Researcher: The target is a bacterial FCP1 homology domain-containing protein: MRLIFLDFDGVLHPLEPESLGLERFCWLPVLTSLLSGHDDVQIVVHSTWRYEYTNPELRALLGPLGMRFAGSAPRAPREQAIETVLQANRAIEHHLVLDDDAREFSGTAVNLLLLDSQRGISDEQAQADVTAWLLSTATPEATAQGRDT

The starting binder is: MKFSEKQIEELAELFLEEMREALEEAEGGIYTVDIDTFTFVANEDSVKLYAKGSEKVLMALEKSDTPEEAKFVIREQLRNPKALQEAVEKFLQ

Folding the sequences together gives this model.
Amino acid sequence: MRLIFLDFDGVLHPLEPESLGLERFCWLPVLTSLLSGHDDVQIVVHSTWRYEYTNPELRALLGPLGMRFAGSAPRAPREQAIETVLQANRAIEHHLVLDDDAREFSGTAVNLLLLDSQRGISDEQAQADVTAWLLSTATPEATAQGRDT
Amino acid sequence: MKFSEKQIEELAELFLEEMREALEEAEGGIYTVDIDTFTFVANEDSVKLYAKGSEKVLMALEKSDTPEEAKFVIREQLRNPKALQEAVEKFLQ
């Protein structure tokens, strides 16, 4: 099983989206499209939105990604919360953290993909990096591609 | 206004106590109570805090949260959101 730890602000919409004429979760379709065909990928929300929204509400906010929602991270500092989930679940073979705030991470404890707060997952390089992670960690990638010599 | 760490800890204990009482009162239904500048709305699984007369949620706790987890959220929300700080300032004086 593969797990994505998902932040909201600076990932699924820019910081302060109203000031840019954008709606909350405007980039949700981008992530939905990237994950298409990777049915084993689940989502844990580690956003500070978990301090204001209940788990059923977080699932609903994720819209088409709600079927992948596996819960919210424990109420603790972000990196510590993520480590707790990983330590409690040995079935997680690969993880990726989508976040825009490097100050919350030591740089060595989790597999962080750091996003630009103004572009989040809409950034083409960010999308390429998620795709590369999906391809390199997919089981059984060779049989799913059907590619032979 | 910034609160001292001692004030934050004292407020976290008070909010935890009130939110847990609201959860107990909500067994089998929805419980709403106004206390000073706050409205607590609980059901059997969770409790939300609002500033009185506002629809903006200031924080949410789940019944399954440990006391340590609940206090972590309360302390974080006391340190950052302006709306909670303003509501607490009115409550204190």
């Amino acid at each position: 099983m593969r797990l994505i730890f998902l932040d909201f602000d600076g990932v699924l919409h820019p910081l302060e989206p109203e000031s840019l004429g954008l709606e909350r979760f405007c980039w949700l379709p981008v992530l939905t499209s990237l994950l298409s065909g990777h049915d084993d990928v689940q989502i844990v929300v580690h956003s500070t939105w978990r301090y204001e929204y209940t788990n059923p509400e977080l699932r609903a906010l994720l819209g088409p990604l709600g079927m992948r929602f596996a819960g919210s991270a424990p109420r603790a500092p972000r990196e510590q919360a993520i480590e707790t989930v990983l330590q409690a679940n040995r079935a997680i073979e690969h993880h990726l953290v989508l976040d825009d705030d490097a100050r919350e991470f030591s740089g060595t404890a989790v597999n962080l993909l750091l996003l630009d707060s103004q572009r989040g997952i809409s950034d083409e390089q960010a999308q390429a990096d998620v795709t590369a992670w999906l391809l390199s960690t997919a089981t059984p990638e060779a049989t799913a591609q059907g590619r032979d010599t | 206004m910034k609160f001292s760490e001692k004030q934050i800890e004292e407020l976290a204990e008070l909010f935890l106590e009130e939110m847990r009482e609201a959860l107990e009162e909500a067994e089998g239904g929805i419980y709403t109570v106004d206390i000073d500048t706050f409205t607590f709305v609980a059901n059997e699984d969770s409790v939300k805090l609002y500033a009185k007369g506002s629809e903006k949620v200031l924080m949410a706790l789940e019944k399954s949260d440990t006391p340590e987890e609940a206090k972590f959220v309360i302390r974080e929300q006391l340190r950052n959101p302006k709306a909670l700080q303003e509501a607490v300032e009115k409550f204190l004086q």

Modeller: Every structure and binding outcome here is a computational prediction, and none comes from an assay.

Researcher: The first step is E69->Y, in the binder's second helix. What happens?

Modeller: It is predicted to bind much worse. E69 lies against target R75 and hydrogen-bonds to its backbone, whereas the tyrosine variant has no reliable placement. A bulky ring probably suits this spot poorly.

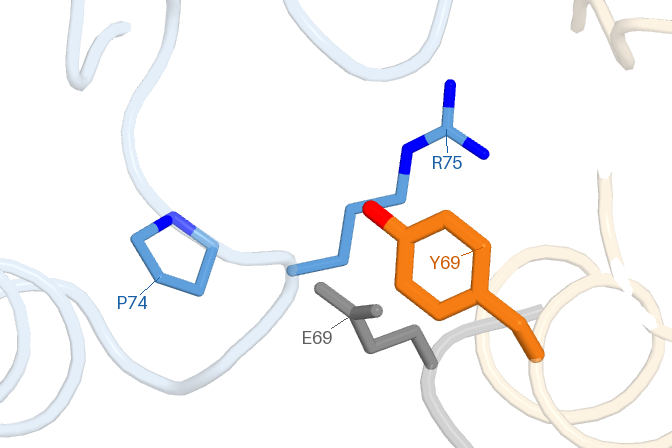
E69->Y beside target P74 and R75, with the old side chain gray, the new one orange and target residues blue. The close-ups each come from a single predicted structure, whose polar contacts are dashed; some don't hold up in repeat predictions, and the text doesn't count them.

Researcher: What about E69->D/E76->G, both in that helix?

Modeller: This too is predicted to bind much worse, with no dependable pose. Aspartate shortens the reach toward target R75, while glycine removes a side chain resting on target Y51 and may loosen the helix. Either could be responsible.

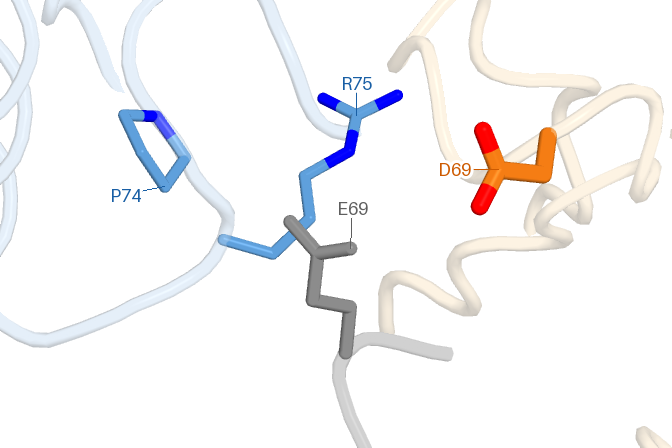
E69->D near target P74 and R75, overlaid on the earlier design's pose.

Researcher: And E69->L/F72->M?

Modeller: Much worse binding is predicted, and the binder's position is uncertain. In the starting design, F72 lies against target Y51, R75, A76 and P77. Methionine lacks its flat ring and leucine lacks glutamate's polar tip, but their effects cannot be separated.

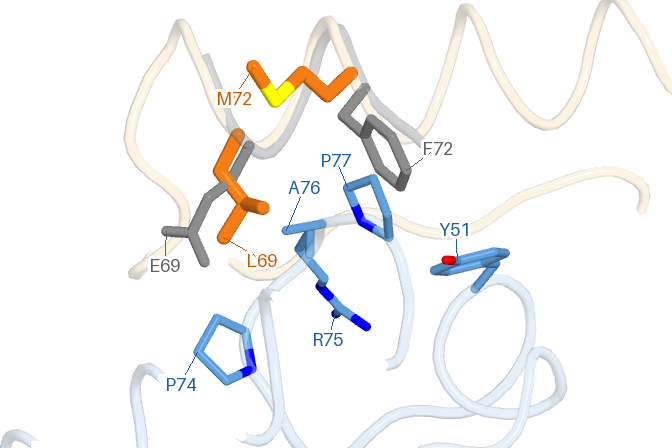
E69->L/F72->M overlaid on the earlier pose, near target Y51, R75, A76 and P77.

Researcher: How does S46->T/L58->Y fare, in the third and fourth strands?

Modeller: It is predicted to bind better and becomes the current lead. Binder S46 only grazes target T54, while threonine, with its extra methyl, settles against it. Y58 just brushes target E52, as leucine did, and binder E69 loses its hydrogen bond to the R75 backbone. The closer fit at T54 may explain the gain, though neither edit appears alone.

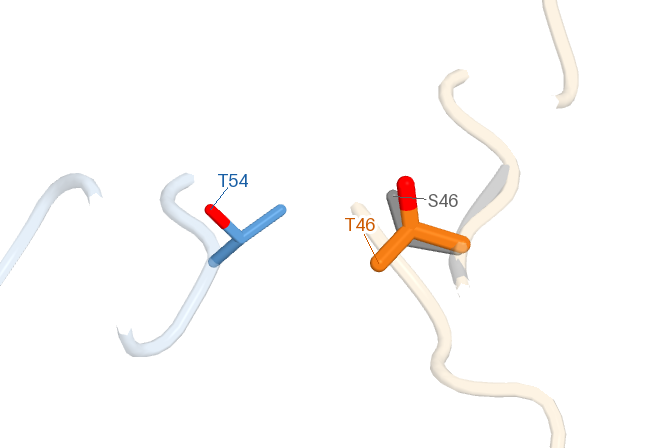
S46->T beside target T54.

Researcher: Next, A60->Y/L61->Y, in the fourth strand?

Modeller: The pair is predicted to bind worse than the current lead. Binder A60 touches target E52 and hydrogen-bonds through its backbone to target Y51 and R75. Tyrosine keeps all that, spreads across Y51, Y53, T54 and R75, and adds a hydrogen bond to R75. However, binder T46 loses target T54, and Y61 makes no lasting contact. Extra contacts need not mean a better fit.

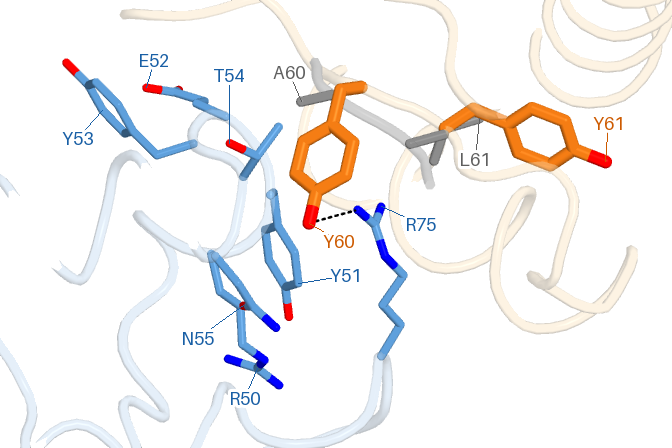
A60->Y/L61->Y with target R50 through N55 and R75.

Researcher: What does L61->W/V73->F do?

Modeller: The variant is predicted to bind much worse and finds no convincing pose. Binder V73, in the second helix, sits against target Y51 and R75, while L61 hardly reaches R75. Two large rings may overcrowd this area.

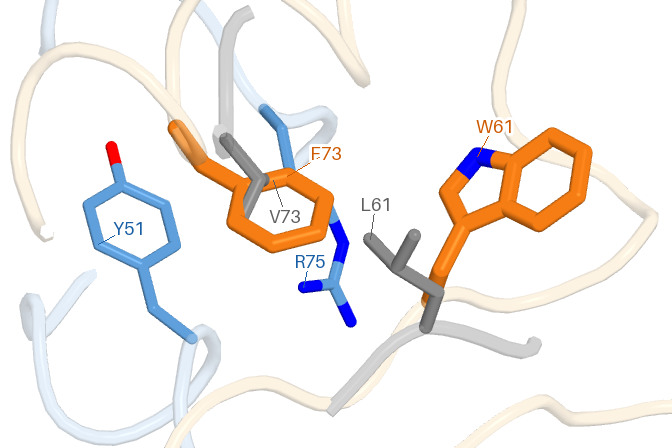
L61->W/V73->F near target Y51 and R75.

Researcher: And E44->K, in a binder loop?

Modeller: Predicted binding is about the same, so the current lead stays. Neither side chain holds a contact with the target, which probably explains why reversing the charge matters little.

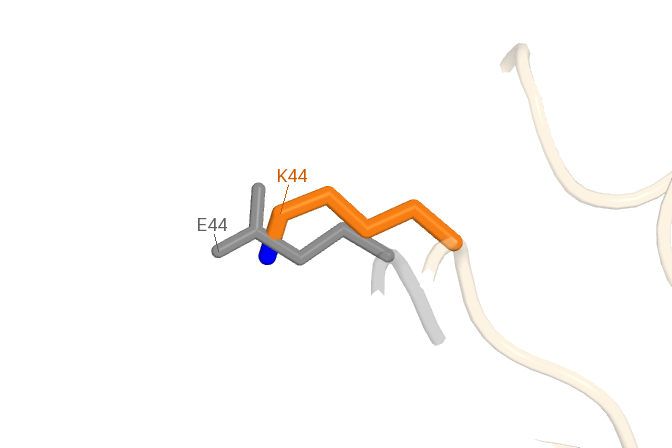
E44->K, with no target residue close enough to draw.

Researcher: What about A60->G?

Modeller: That single edit is predicted to bind much worse. The backbone hydrogen bond with target Y51 survives, but the contact with E52 and the bond to R75 disappear. Alanine's methyl probably helps seat the strand, and glycine may also make it too flexible.

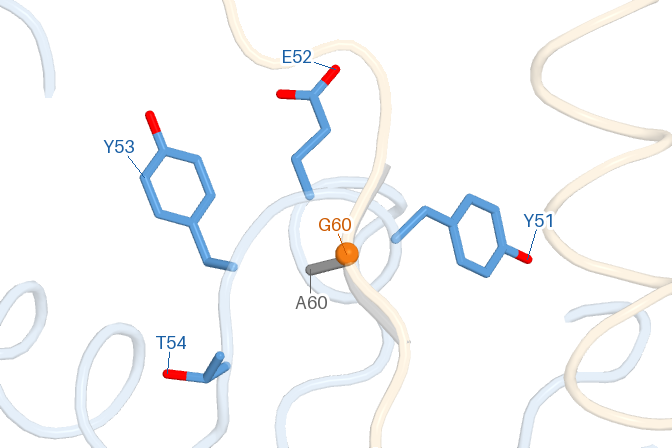
A60->G opposite target Y51, E52, Y53 and T54.

Researcher: How about E62->Q/E69->R, in the fourth strand and second helix?

Modeller: The design is predicted to bind much worse, with no trustworthy placement. In the current lead, E62 skims target N55 and R75, and E69 rests on R75. Removing both acids and adding a positive charge beside that arginine plausibly causes repulsion.

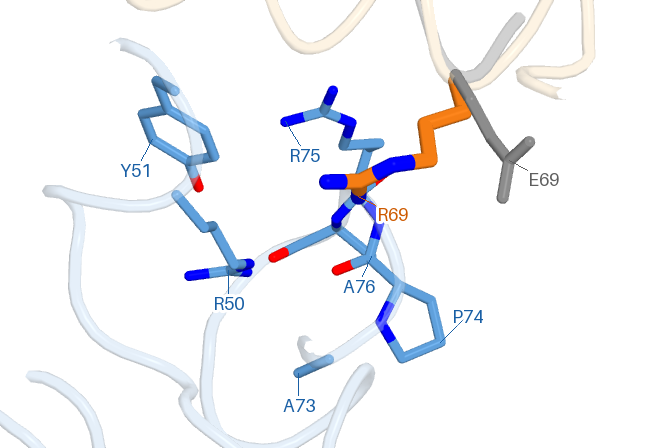
E69->R overlaid on the earlier pose, near target R50, Y51 and A73 through A76.

Researcher: And A60->V?

Modeller: Valine is predicted to bind better, and it joins T46 and Y58 in the current lead. It keeps both backbone hydrogen bonds and the contact with target E52, and also reaches Y53, although binder T46 slips off target T54. Branched side chains favor strands, and valine seems to fill space that alanine and glycine leave empty, without tyrosine's bulk.

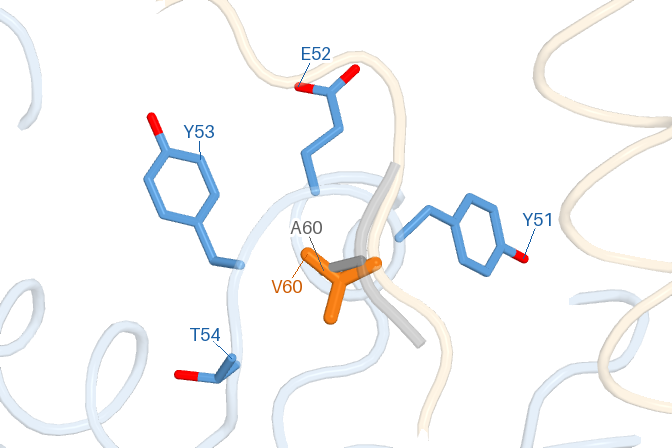
A60->V opposite target Y51, E52, Y53 and T54.

Researcher: What follows from K48->E/V57->L/L61->E?

Modeller: Much worse predicted binding, and no reliable pose. Binder K48, in the third strand, forms a salt bridge with target E57, so glutamate there would face a like charge. That is a plausible cause, but the step also alters loop residue V57, which rests on target E52, and puts an acid at the marginal position 61.

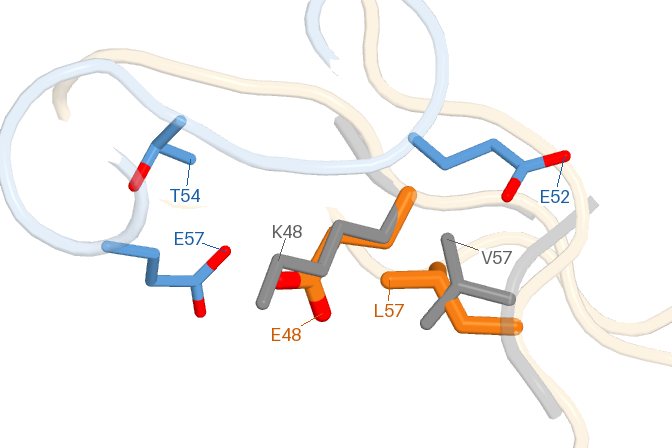
K48->E/V57->L overlaid on the earlier pose, near target E52, T54 and E57.

Researcher: And F72->K/A83->G, in the second and third helices?

Modeller: These are predicted to bind much worse, leaving the pose unresolved. Lysine replaces the ring covering target Y51, R75, A76 and P77 with a flexible chain that may repel R75. Binder A83 scarcely meets target E52, but glycine could weaken its helix.

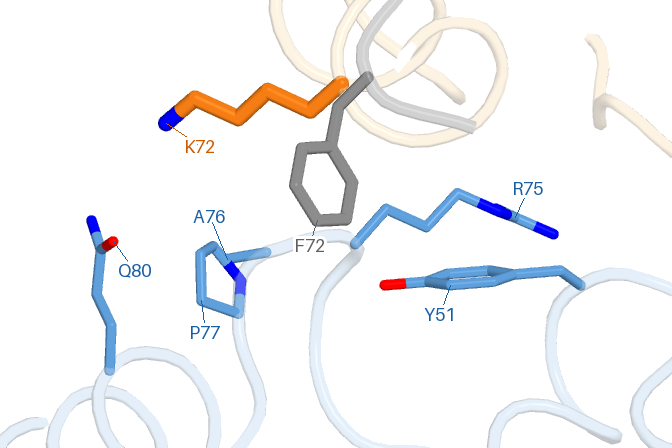
F72->K near target Y51, R75, A76, P77 and Q80.

Researcher: How does E69->Q/K82->N compare?

Modeller: It is predicted to bind about as well, and is not carried forward. Glutamine rests on target R75 as glutamate does, while N82, in the third helix, gives up lysine's salt bridge with target E16. Unless the edits offset each other, neither that bridge nor the charge at 69 seems essential. Length and polarity may matter more at 69.

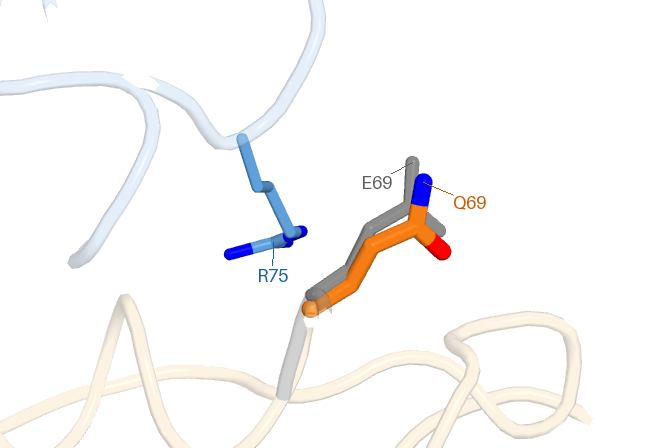
E69->Q beside target R75.

Researcher: What about Y58->K/F72->V/K82->R?

Modeller: This combination is predicted to bind much worse. V72 still touches target R75 and A76 but loses Y51 and P77, and binder V60 loses its backbone bond to R75. K58 remains marginal, and R82 pairs with target D9 instead of E16. The shrunken coverage at 72 is the likeliest cause, though it is not isolated.

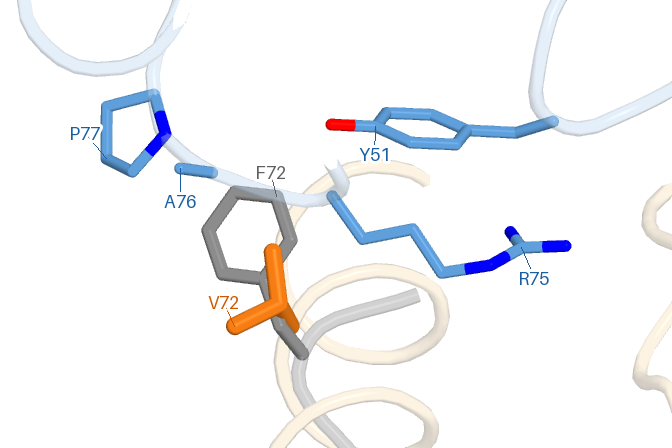
F72->V with target Y51, R75, A76 and P77.

Researcher: And M59->L/E69->D/V73->I?

Modeller: Binding is predicted to be worse. L59, in the fourth strand, still only grazes target Y51 and E52, D69 stays on R75, and I73 stays on Y51 and R75. Yet binder V60 loses its backbone bond to R75, so small changes of shape may shift the fit.

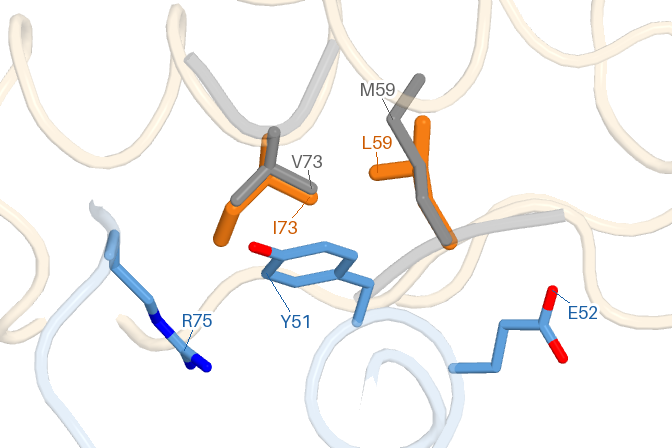
M59->L/V73->I near target Y51, E52 and R75.

Researcher: What does A87->V do, in the third helix?

Modeller: It is predicted to bind worse. Neither residue stays in touch with the target, so contacts do not explain this. Valine suits helices less well than alanine and might disturb the binder's fold.

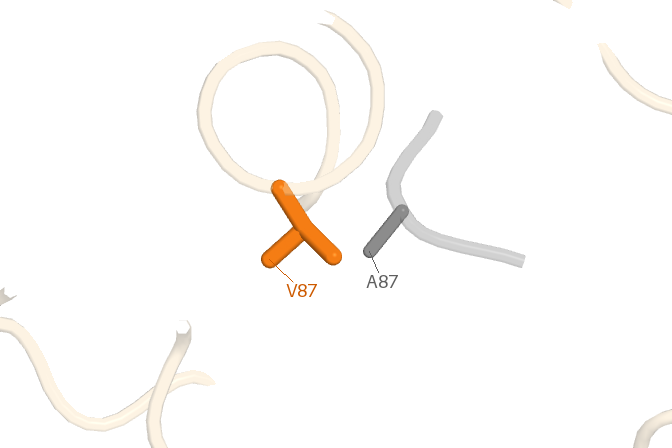
A87->V, with no target residue near enough to show.

Researcher: How about Y58->L/F72->H/Q77->R?

Modeller: The result is predicted to bind much worse. H72 keeps phenylalanine's partners and adds a hydrogen bond to target Y51. Binder Q77, in the second helix, touches Y51 and hydrogen-bonds to target E52, whereas arginine makes a salt bridge with E52 but leaves Y51. Binder V57 and L58 lose touch with E52, while binder E62 gains a salt bridge with target R75. The new polar contacts may not repay the lost nonpolar packing.

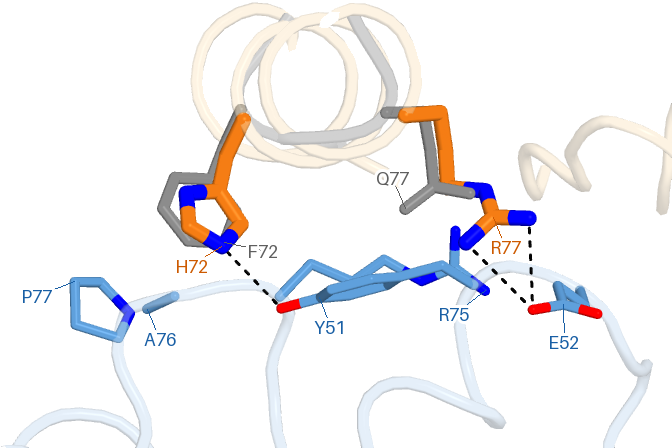
F72->H/Q77->R with target Y51, E52, R75, A76 and P77.

Researcher: And E24->K/S64->D/P81->H, in the first helix and two loops?

Modeller: This is predicted to bind better and becomes the current lead. Positions 24 and 64 make no lasting target contact before or after, and H81 only brushes target E52, which proline did not. Elsewhere, binder T46 regains target T54, V60 adds packing on target Y51, and E62 forms a salt bridge with target R75. The benefit looks indirect and cannot be assigned to one edit.

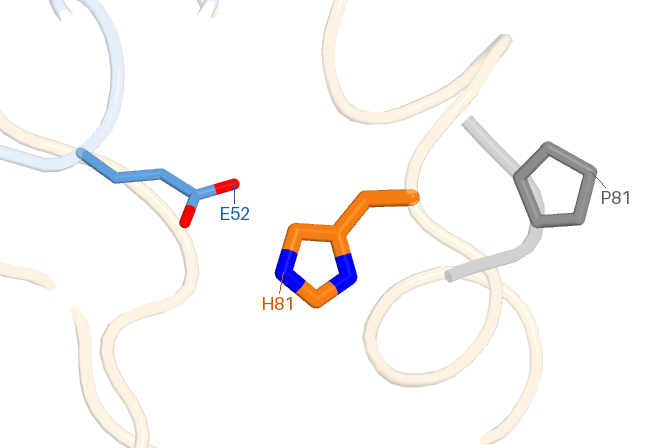
P81->H near target E52.

Researcher: Which design is best overall?

Modeller: The one carrying E24->K/S46->T/L58->Y/A60->V/S64->D/P81->H. It is predicted to bind much better than the start, with a confidently modelled interface: MKFSEKQIEELAELFLEEMREALKEAEGGIYTVDIDTFTFVANEDTVKLYAKGSEKVYMVLEKDDTPEEAKFVIREQLRNHKALQEAVEKFLQ

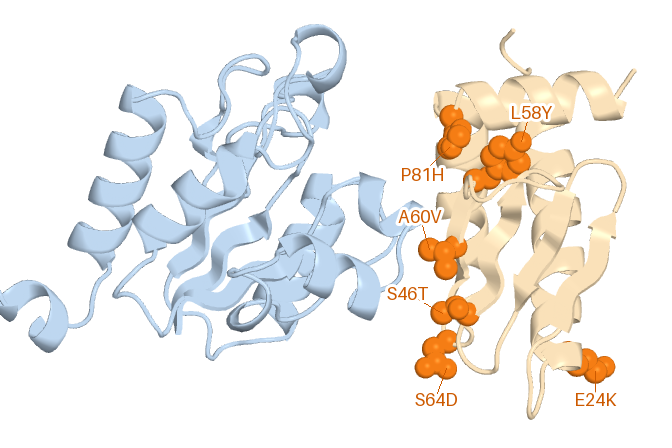
The final complex, with the target pale blue, the binder pale orange and side chains that differ from the start as orange spheres.

Researcher: What does this target want from a binder?

Modeller: The predictions favor a close fit around target Y51, E52 and R75. At binder position 60, they favor a compact, branched side chain on a strand whose backbone hydrogen-bonds to Y51 and R75. Binder F72 covers target Y51 and R75 through P77, and every design replacing it fares much worse, though always alongside other edits. Binder V73, E76 and Q77 also surround Y51, with Q77 and V57 holding target E52.

Around target R75, the favored design has acids at binder 62 and 65, and glutamate at 69, where glutamine also seems tolerated. Binder K48 pairs with target E57, and T46 rests on target T54.

The predictions argue against glycine at 60, tyrosine at 69 and valine at 87. Less certainly, they discourage large rings at 60, 61 and 73, positive charges facing target R75, an acid facing target E57, and trading nonpolar packing for extra polar contacts.